# Side chains at an antibody interface with a DUF4160 protein

The starting design is an antibody Fv that rests its heavy-chain loops against a largely helical patch on a bacterial DUF4160 domain-containing protein.

Target sequence: MPKVSEFLGISVYVYYEDHPPPHFHVVYSGDEAVILIDHLRVTRGRLPPRVFGLVLEWAFQHRLELGEVWRQAQAFEPLTRIPPLE

Starting design: VH: EVQLVQSGAEVKKPGESLKISCKGSGYSFSVHHIGWVRQMPGKGLEWMGDIDNLDDKTTYSEKFKVQVTISADKSISTAYLQWSSLKASDTAMYYCARIKHLKLMSPSGPLKYWGQGTLVTVSS VL: DIVMTQTPLSLSVTPGQPASISCRSSQSLLDSKGDNLLHWYLQKPGQSPQLLIYKASTRASGVPDRFSGSGSGTDFTLKISRVEAEDVGVYYCSQTLQTPHTFGQGTKVEIK

Co-folded model of the target and the binder:
């Protein structure tokens, strides 16, 4: 499972050959969510409000990197790690 | 790009009320904490308390608990420090600062981003 | 309340020389994960405080590597390997293990 970032106990994954539209997976403790890269909308699952807000802050800062990692995953390339939320 | 901009200097008389502000930008205001720090003229730093902007939960130093009210309006990304009745001993510089999360469930982190300060002068 | 005691309270340093500031707490600052919740700030003349070091030894982003922090439990040290003119100001240690969060009295650093 390719983890592309981690911070404050929050893990972010992008999976190879996942179905469009571009998205990433977030896991925190027993919660998980699927979030669209383009609009930062949750399509599946849920996160505690503070976790969700911090993930959105991180994802907005790294939106270009998320798009590139999605492209890498679709092409079966090694995935670039994305820096944690600072 | 994270910025905290405080309201301007105040000159007040004892017994007057005052509310000073701290506006945050460049980050997700509602999921962070804002702390308030007092610095009396020529003195060191004192933690007054903080607010969790997510649920408006406040924590106060006992020294300040009944003297000030800490609040926030997340719709305008602004935290407040408020006195109902100022005293001459309230003359000080007041800073707001954003707490850096070290743990999601606790505001036990350092003060990473600081406002420019609001000088409050209370004299008869 | 956790009392934070800094020494010295004032320090005059020749440019290019090292400086060392001690901070002692009245109780251990170790949390349940083994992190020391001890932080260092610099307040330059006429400015807001700025974070230098957090969790005893981690430099905040943008802080030059001539600043280092060490120590654990109740005894902590901030070191400046070569003091520069821009390092003048008042240095504070602070703990965030318990409320009320508390600061040391400050150490004024001047260039001689």
């Amino acid at each position: 499972m390719p983890k592309v970032s981690e911070f404050l106990g929050i893990s972010v994954y992008v999976y190879y050959e996942d179905h469009p539209p571009p998205h990433f997976h977030v896991v925190y403790s027993g919660d998980e969510a699927v979030i669209l890269i383009d609009h930062l909308r949750v399509t599946r699952g849920r996160l505690p409000p503070r976790v969700f807000g911090l993930v959105l802050e991180w994802a907005f800062q790294h939106r270009l990197e998320l798009g590139e990692v999605w492209r890498q995953a679709q092409a079966f390339e090694p995935l670039t790690r994305i820096p944690p939320l600072e | 790009e994270v910025q905290l901009v405080q309201s301007g200097a105040e000159v007040k008389k004892p017994g007057e009320s005052l509310k000073i502000s701290c506006k945050g930008s460049g980050y997700s205001f509602s999921v962070h904490h804002i702390g308030w720090v007092r610095q009396m003229p020529g003195k060191g730093l004192e933690w007054m308390g903080d607010i969790d902007n997510l649920d408006d939960k406040t924590t106060y130093s006992e020294k300040f608990k009944v003297q000030v009210t800490i609040s926030a309006d997340k719709s305008i990304s602004t935290a407040y420090l408020q006195w109902s009745s100022l005293k001459a001993s309230d003359t000080a510089m007041y800073y707001c600062a954003r707490i850096k999360h070290l743990k999601l469930m606790s505001p036990s982190g350092p003060l990473k981003y600081w406002g420019q300060g609001t000088l409050v002068t209370v004299s008869s | 309340d956790i009392v934070m005691t800094q020494t010295p309270l004032s320090l005059s340093v020749t440019p290019g020389q090292p400086a060392s500031i001690s901070c002692r707490s009245s109780q251990s600052l170790l949390d349940s994960k083994g992190d020391n919740l001890l932080h260092w700030y610099l307040q330059k003349p006429g400015q807001s405080p700025q974070l230098l070091i957090y969790k005893a030894s981690t430099r905040a982003s943008g802080v030059p590597d001539r600043f280092s922090g060490s120590g654990s439990g109740t005894d902590f040290t901030l070191k400046i390997s070569r003091v520069e003119a821009e390092d003048v100001g008042v240095y504070y240690c602070s703990q965030t293990l318990q409320t009320p969060h508390t600061f040391g009295q400050g150490t004024k650093v001047e260039i001689k």

All structures and outcomes here are computed predictions, and real binding may differ. Binder residues carry H: (heavy) or L: (light), target residues have no prefix, and numbering runs sequentially along each chain.

In CDR-H1, H:S28 and H:H32 hydrogen-bond to E57, while H:V31 lies against R50, G53 and L54. CDR-H2 meets R50 through H:D52 and H:L54. From CDR-H3, H:H101 touches L8 and L54, and H:L104 sits among L8, Y28 and R50. Each design below is compared with the parent sequence, meaning the best one so far.

## 1. H:L102I

H:L102 in CDR-H3, which only grazes L8, becomes isoleucine. The design ranks about level with the parent sequence, and the edit is not kept. Isoleucine is just as peripheral, and contact shifts elsewhere, including a hydrogen bond gained at E86 and one lost at E57, have no clear net effect.

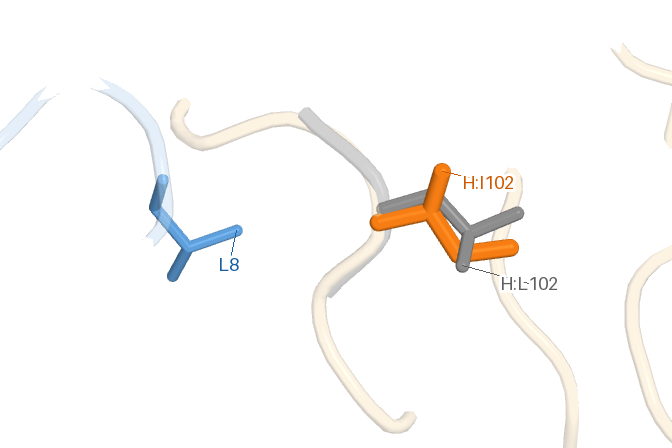
H:L102I beside L8, with the old side chain gray, the new one orange and target residues blue. Dashes in these pictures mark polar contacts in a single prediction; some don't hold up in repeat predictions, and the text doesn't count them.

## 2. H:L104W

Tryptophan replaces H:L104, which nestles against L8, Y28 and R50 and makes a backbone hydrogen bond with R50. Computed binding drops sharply. The variant cannot be placed reliably on the target, perhaps because the double ring is too large for the space leucine fills.

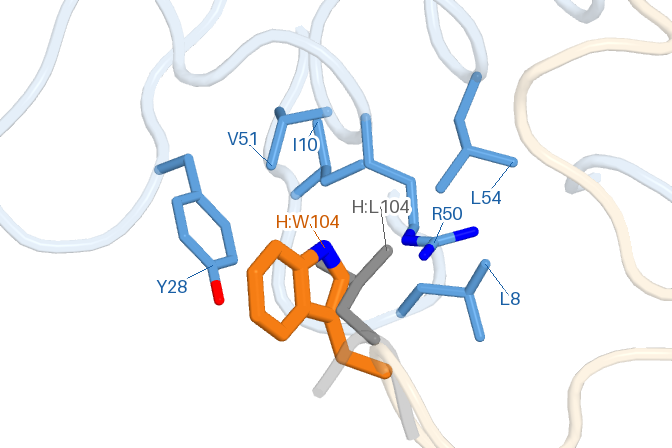
H:L104W among L8, I10, Y28, R50, V51 and L54.

## 3. H:V31K

H:V31 lies against R50, G53 and L54, with a backbone hydrogen bond to R50. With lysine here, the design scores far below the parent sequence, and its binding position is uncertain. G53 has no side chain, so the helix can approach closely, probably leaving little room for a long, charged residue.

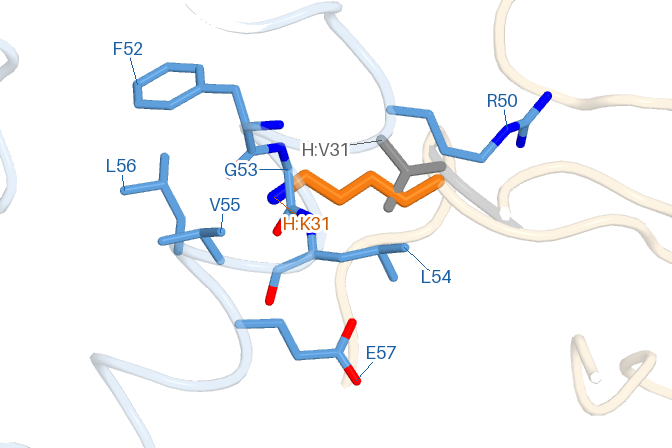
H:V31K laid onto the parent sequence's pose, near R50, G53, L54 and E57.

## 4. H:M105E

H:M105 in CDR-H3 has no consistent contact with the target and is changed to glutamate. The edit is predicted to strengthen binding and is carried forward. H:E105 lies against R50 and forms a salt bridge with it, so the gain likely comes from giving this positive side chain a second acidic partner alongside H:D52.

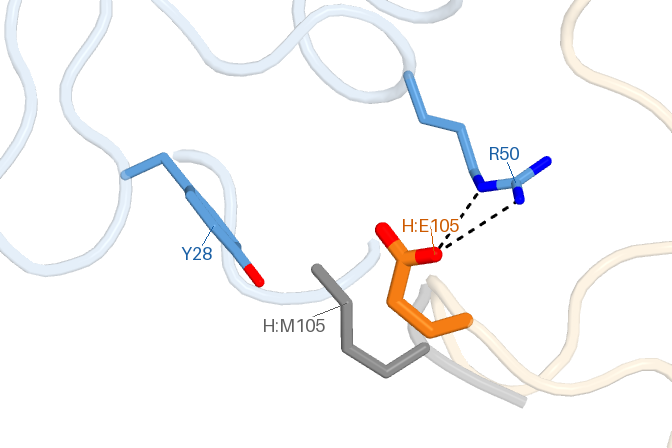
H:M105E with Y28 and R50.

## 5. L:N36S

Serine replaces L:N36, a CDR-L1 residue with no lasting hold on the target. Computed binding is essentially unchanged, and the parent sequence stays. Serine finds no partner either, as expected for a position outside the interface.

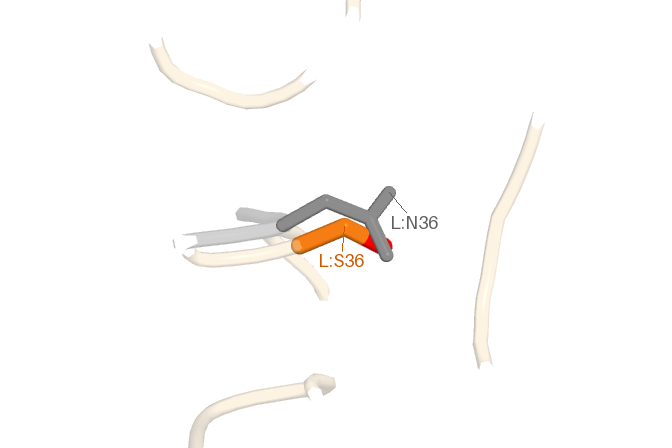
L:N36S, with no target residue close enough to draw.

## 6. H:L54D

H:L54, which leans on R50 from CDR-H2, becomes aspartate. The calculation strongly disfavors this design and gives no dependable bound arrangement. An acid near arginine sounds attractive, but arginine also has a hydrocarbon stem, and the short, charged aspartate probably cannot cover it as leucine does.

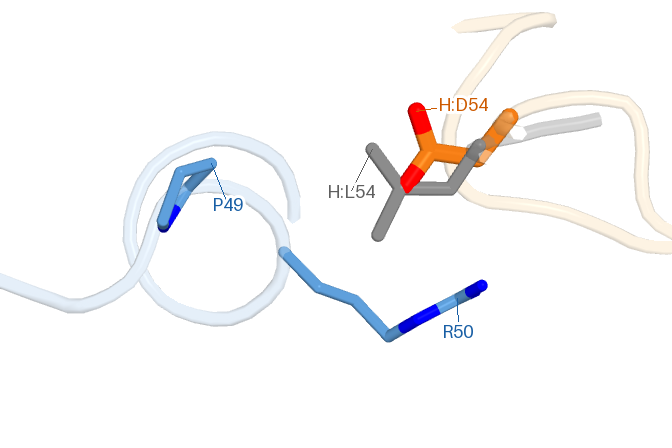
H:L54D beside P49 and R50.

## 7. H:D52E

H:D52 forms a salt bridge with R50, and glutamate keeps its charge while adding one carbon. The design ranks lower. H:E52 has no steady partner, and both the H:E105 salt bridge to R50 and the H:S28 backbone bond to E57 disappear. The arrangement around R50 seems to depend on reach as well as charge.

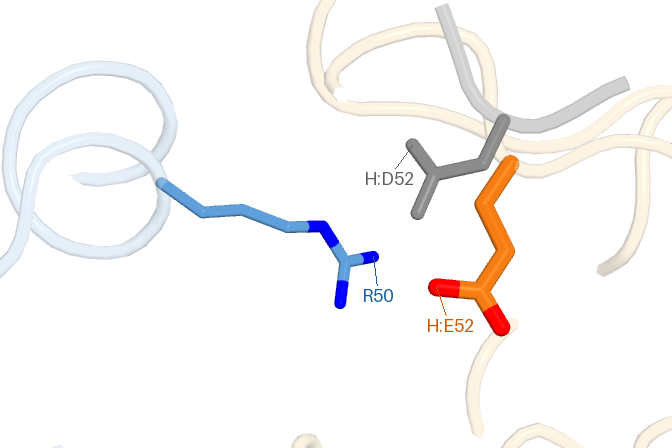
H:D52E with R50.

## 8. H:H101G

Glycine removes the side chain of H:H101, which rests on L8 and L54 in the starting design. Predicted binding weakens greatly, and no trustworthy pose emerges. Losing the ring may leave these leucines uncovered, and glycine may also make CDR-H3 too flexible.

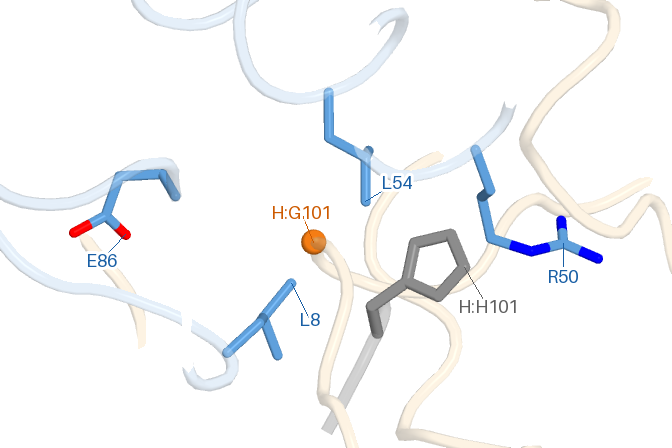
H:H101G laid onto the parent sequence's pose, with L8, R50, L54 and E86.

## 9. H:L54E

H:L54, the leucine against R50, now becomes glutamate. This design scores below the parent sequence. Yet H:E54 touches R50, forms a salt bridge with it and hydrogen-bonds to its backbone, while H:S28 loses its bond to E57. The longer acid may preserve more packing than aspartate, but the cost of pulling either charge out of water could leave leucine ahead.

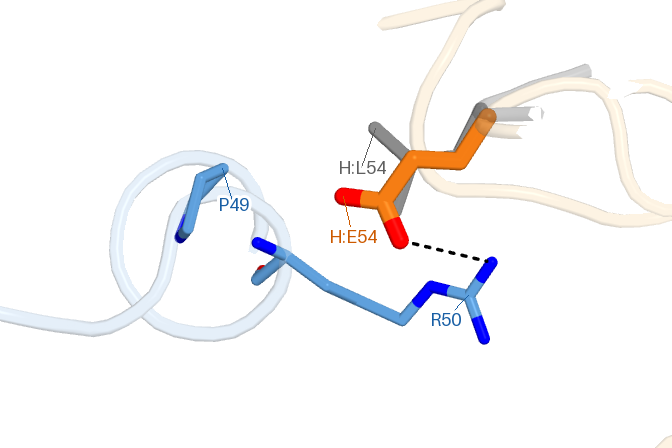
H:L54E next to P49 and R50.

## 10. H:H32Y

Tyrosine replaces H:H32, a hydrogen-bond partner of E57. Computed binding goes down. The new ring presses against L54 and E57 without that bond. H:V31 also stops packing against R50, and salt bridges from H:R98 to E57 and H:K112 to E86 are lost, suggesting that the larger ring unsettles its polar surroundings.

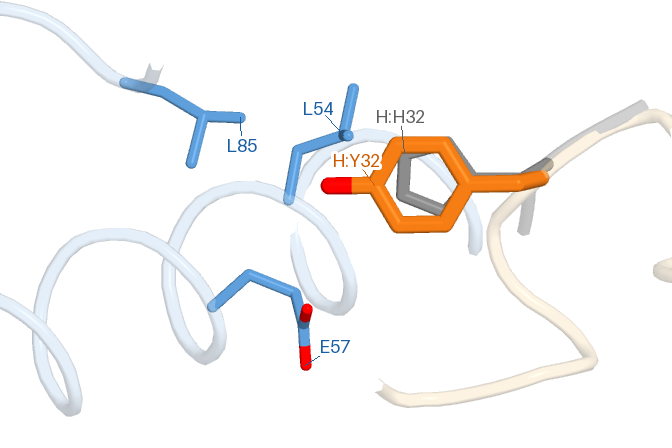
H:H32Y with L54, E57 and L85.

## 11. H:S28F

H:S28, whose only contact in the parent sequence is a backbone hydrogen bond with E57, becomes phenylalanine. The design ranks higher and becomes the parent sequence. The backbone bond survives, the ring lies across G53, L56 and E57, and H:H32 now also packs against E57. Covering more of the helix is the likely benefit.

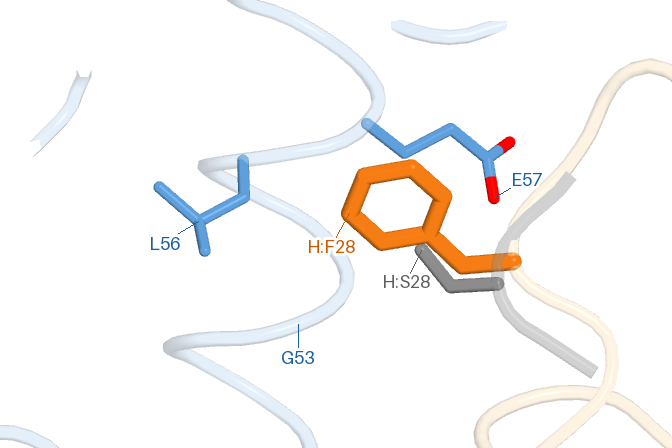
H:S28F with G53, L56 and E57.

## 12. H:V31L

Leucine adds one carbon at H:V31, which still touches R50, G53 and L54 and keeps its backbone bond with R50. The edit is predicted to weaken binding severely, and the variant has no well-defined placement. Since a nonpolar replacement fares badly just as lysine does, size and shape are probably the constraint.

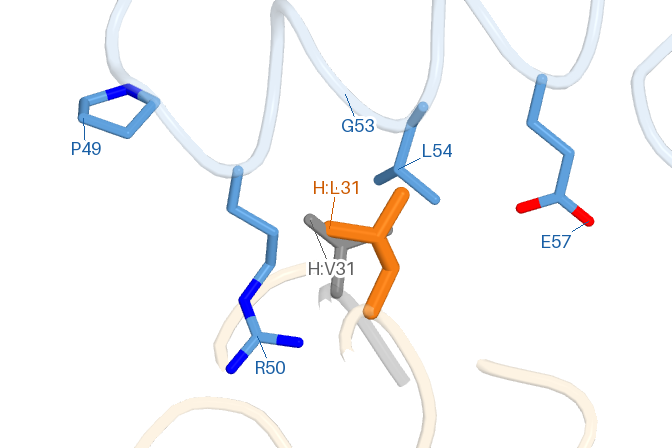
H:V31L near P49, R50, G53, L54 and E57.

## 13. H:D52Q

Neutral glutamine replaces H:D52, a salt-bridge partner of R50. The calculation disfavors the edit. H:Q52 makes no stable contact, H:E105 again loses its salt bridge, and H:L104 loses packing against R50 and V51. New hydrogen bonds from H:R98 and H:H101 apparently do not compensate. Together with design 7, this suggests that aspartate's short reach helps position R50 for its other partners.

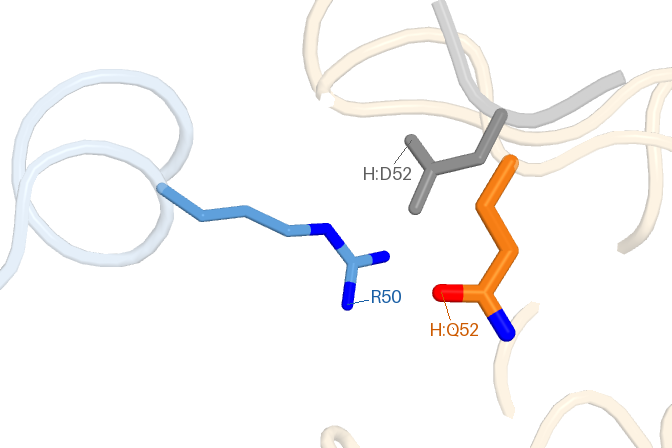
H:D52Q with R50.

## 14. H:H32Y

Tyrosine is tried with H:F28 present, where H:H32 both hydrogen-bonds to E57 and packs against it. The design ranks lower, as it did before. Tyrosine again contacts L54 and E57 without the hydrogen bond, and H:V31 loses packing against R50 and L54. The repeat supports a role for histidine's polar contact and smaller ring.

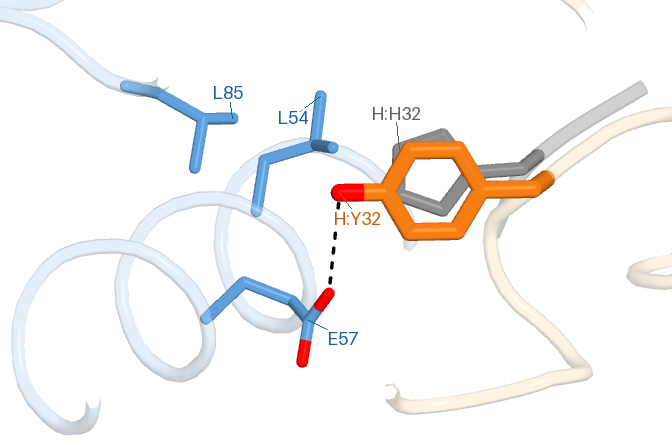
H:H32Y beside L54, E57 and L85.

## 15. H:L102D

H:L102, at the fringe of L8, becomes aspartate. Computed binding falls. Aspartate still only brushes L8, and H:H101 gains contact with L54, so the contacts do not explain the result. Because isoleucine is tolerated, the loop may simply prefer a nonpolar residue here.

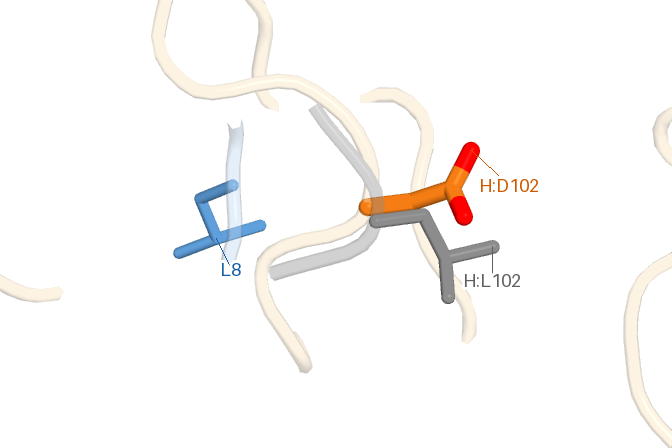
H:L102D beside L8.

## 16. H:H33F

H:H33 in CDR-H1 makes only glancing contact with R50 and is changed to phenylalanine. This design scores above the parent sequence, and the edit is kept. The ring settles against R50 and H:H101 gains packing with L54, although H:H32 loses packing with E57 and H:L104 with R50. A nonpolar aromatic face plausibly suits arginine's stem and flat charged end.

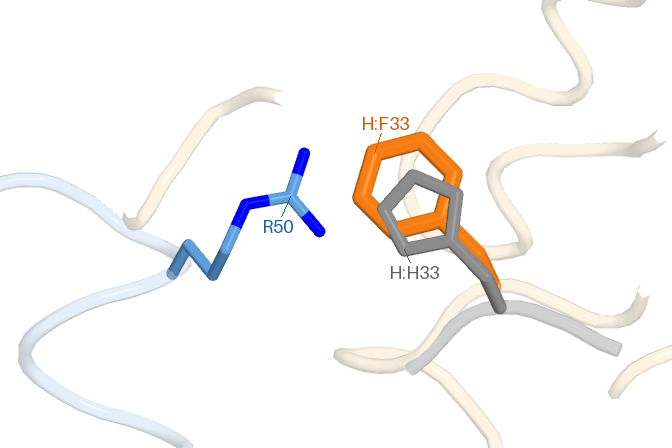
H:H33F with R50.

## 17. H:L104Y

Tyrosine replaces H:L104, which now touches L8, Y28 and V51 and retains its backbone bond with R50. The design ranks far lower. Tyrosine keeps that bond and contacts Y28, R50 and V51 but loses L8, while H:F28 gains contact with F60. These shifts alone hardly explain so large a drop. Taken with tryptophan, the result suggests a site poorly shaped for large aromatic rings.

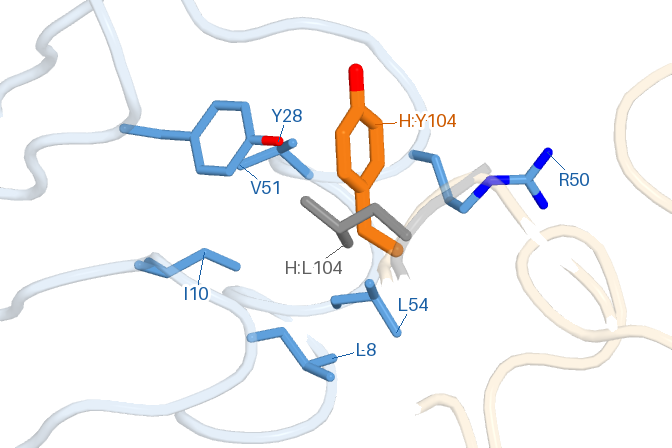
H:L104Y among L8, I10, Y28, R50, V51 and L54.

## The final design and the target's preferences

Design 16 is the best of the series. It carries H:S28F, H:H33F and H:M105E, ranks far above the starting design and has a confidently predicted interface.

Final sequence: VH: EVQLVQSGAEVKKPGESLKISCKGSGYFFSVHFIGWVRQMPGKGLEWMGDIDNLDDKTTYSEKFKVQVTISADKSISTAYLQWSSLKASDTAMYYCARIKHLKLESPSGPLKYWGQGTLVTVSS VL: DIVMTQTPLSLSVTPGQPASISCRSSQSLLDSKGDNLLHWYLQKPGQSPQLLIYKASTRASGVPDRFSGSGSGTDFTLKISRVEAEDVGVYYCSQTLQTPHTFGQGTKVEIK

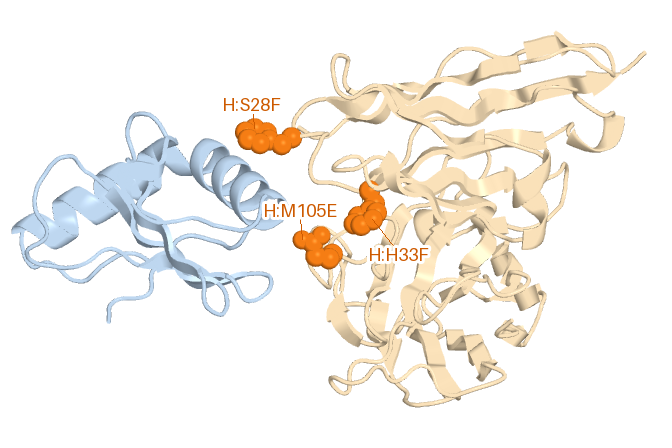
The whole final complex, with the target pale blue, the binder pale orange and side chains that differ from the start as orange spheres.

The predictions favor a binder that surrounds R50 with both charge and nonpolar surface: aspartate at H:52 and glutamate at H:105 for salt bridges, with phenylalanine at H:33 and leucine at H:54 for packing. Along the helix, they favor a compact valine at H:31, a histidine at H:32 that hydrogen-bonds to E57, and phenylalanine at H:28 over L56 and E57. The hydrophobic patch of L8, Y28, V51 and L54 is best served by histidine at H:101 and leucine at H:104.

The predictions disfavor longer side chains at H:31 and H:52, tyrosine at H:32, large aromatics at H:104, glycine at H:101, and acids at H:54 or H:102. The favored edits all add side-chain contact where there was little, while leaving the closely fitted residues in place.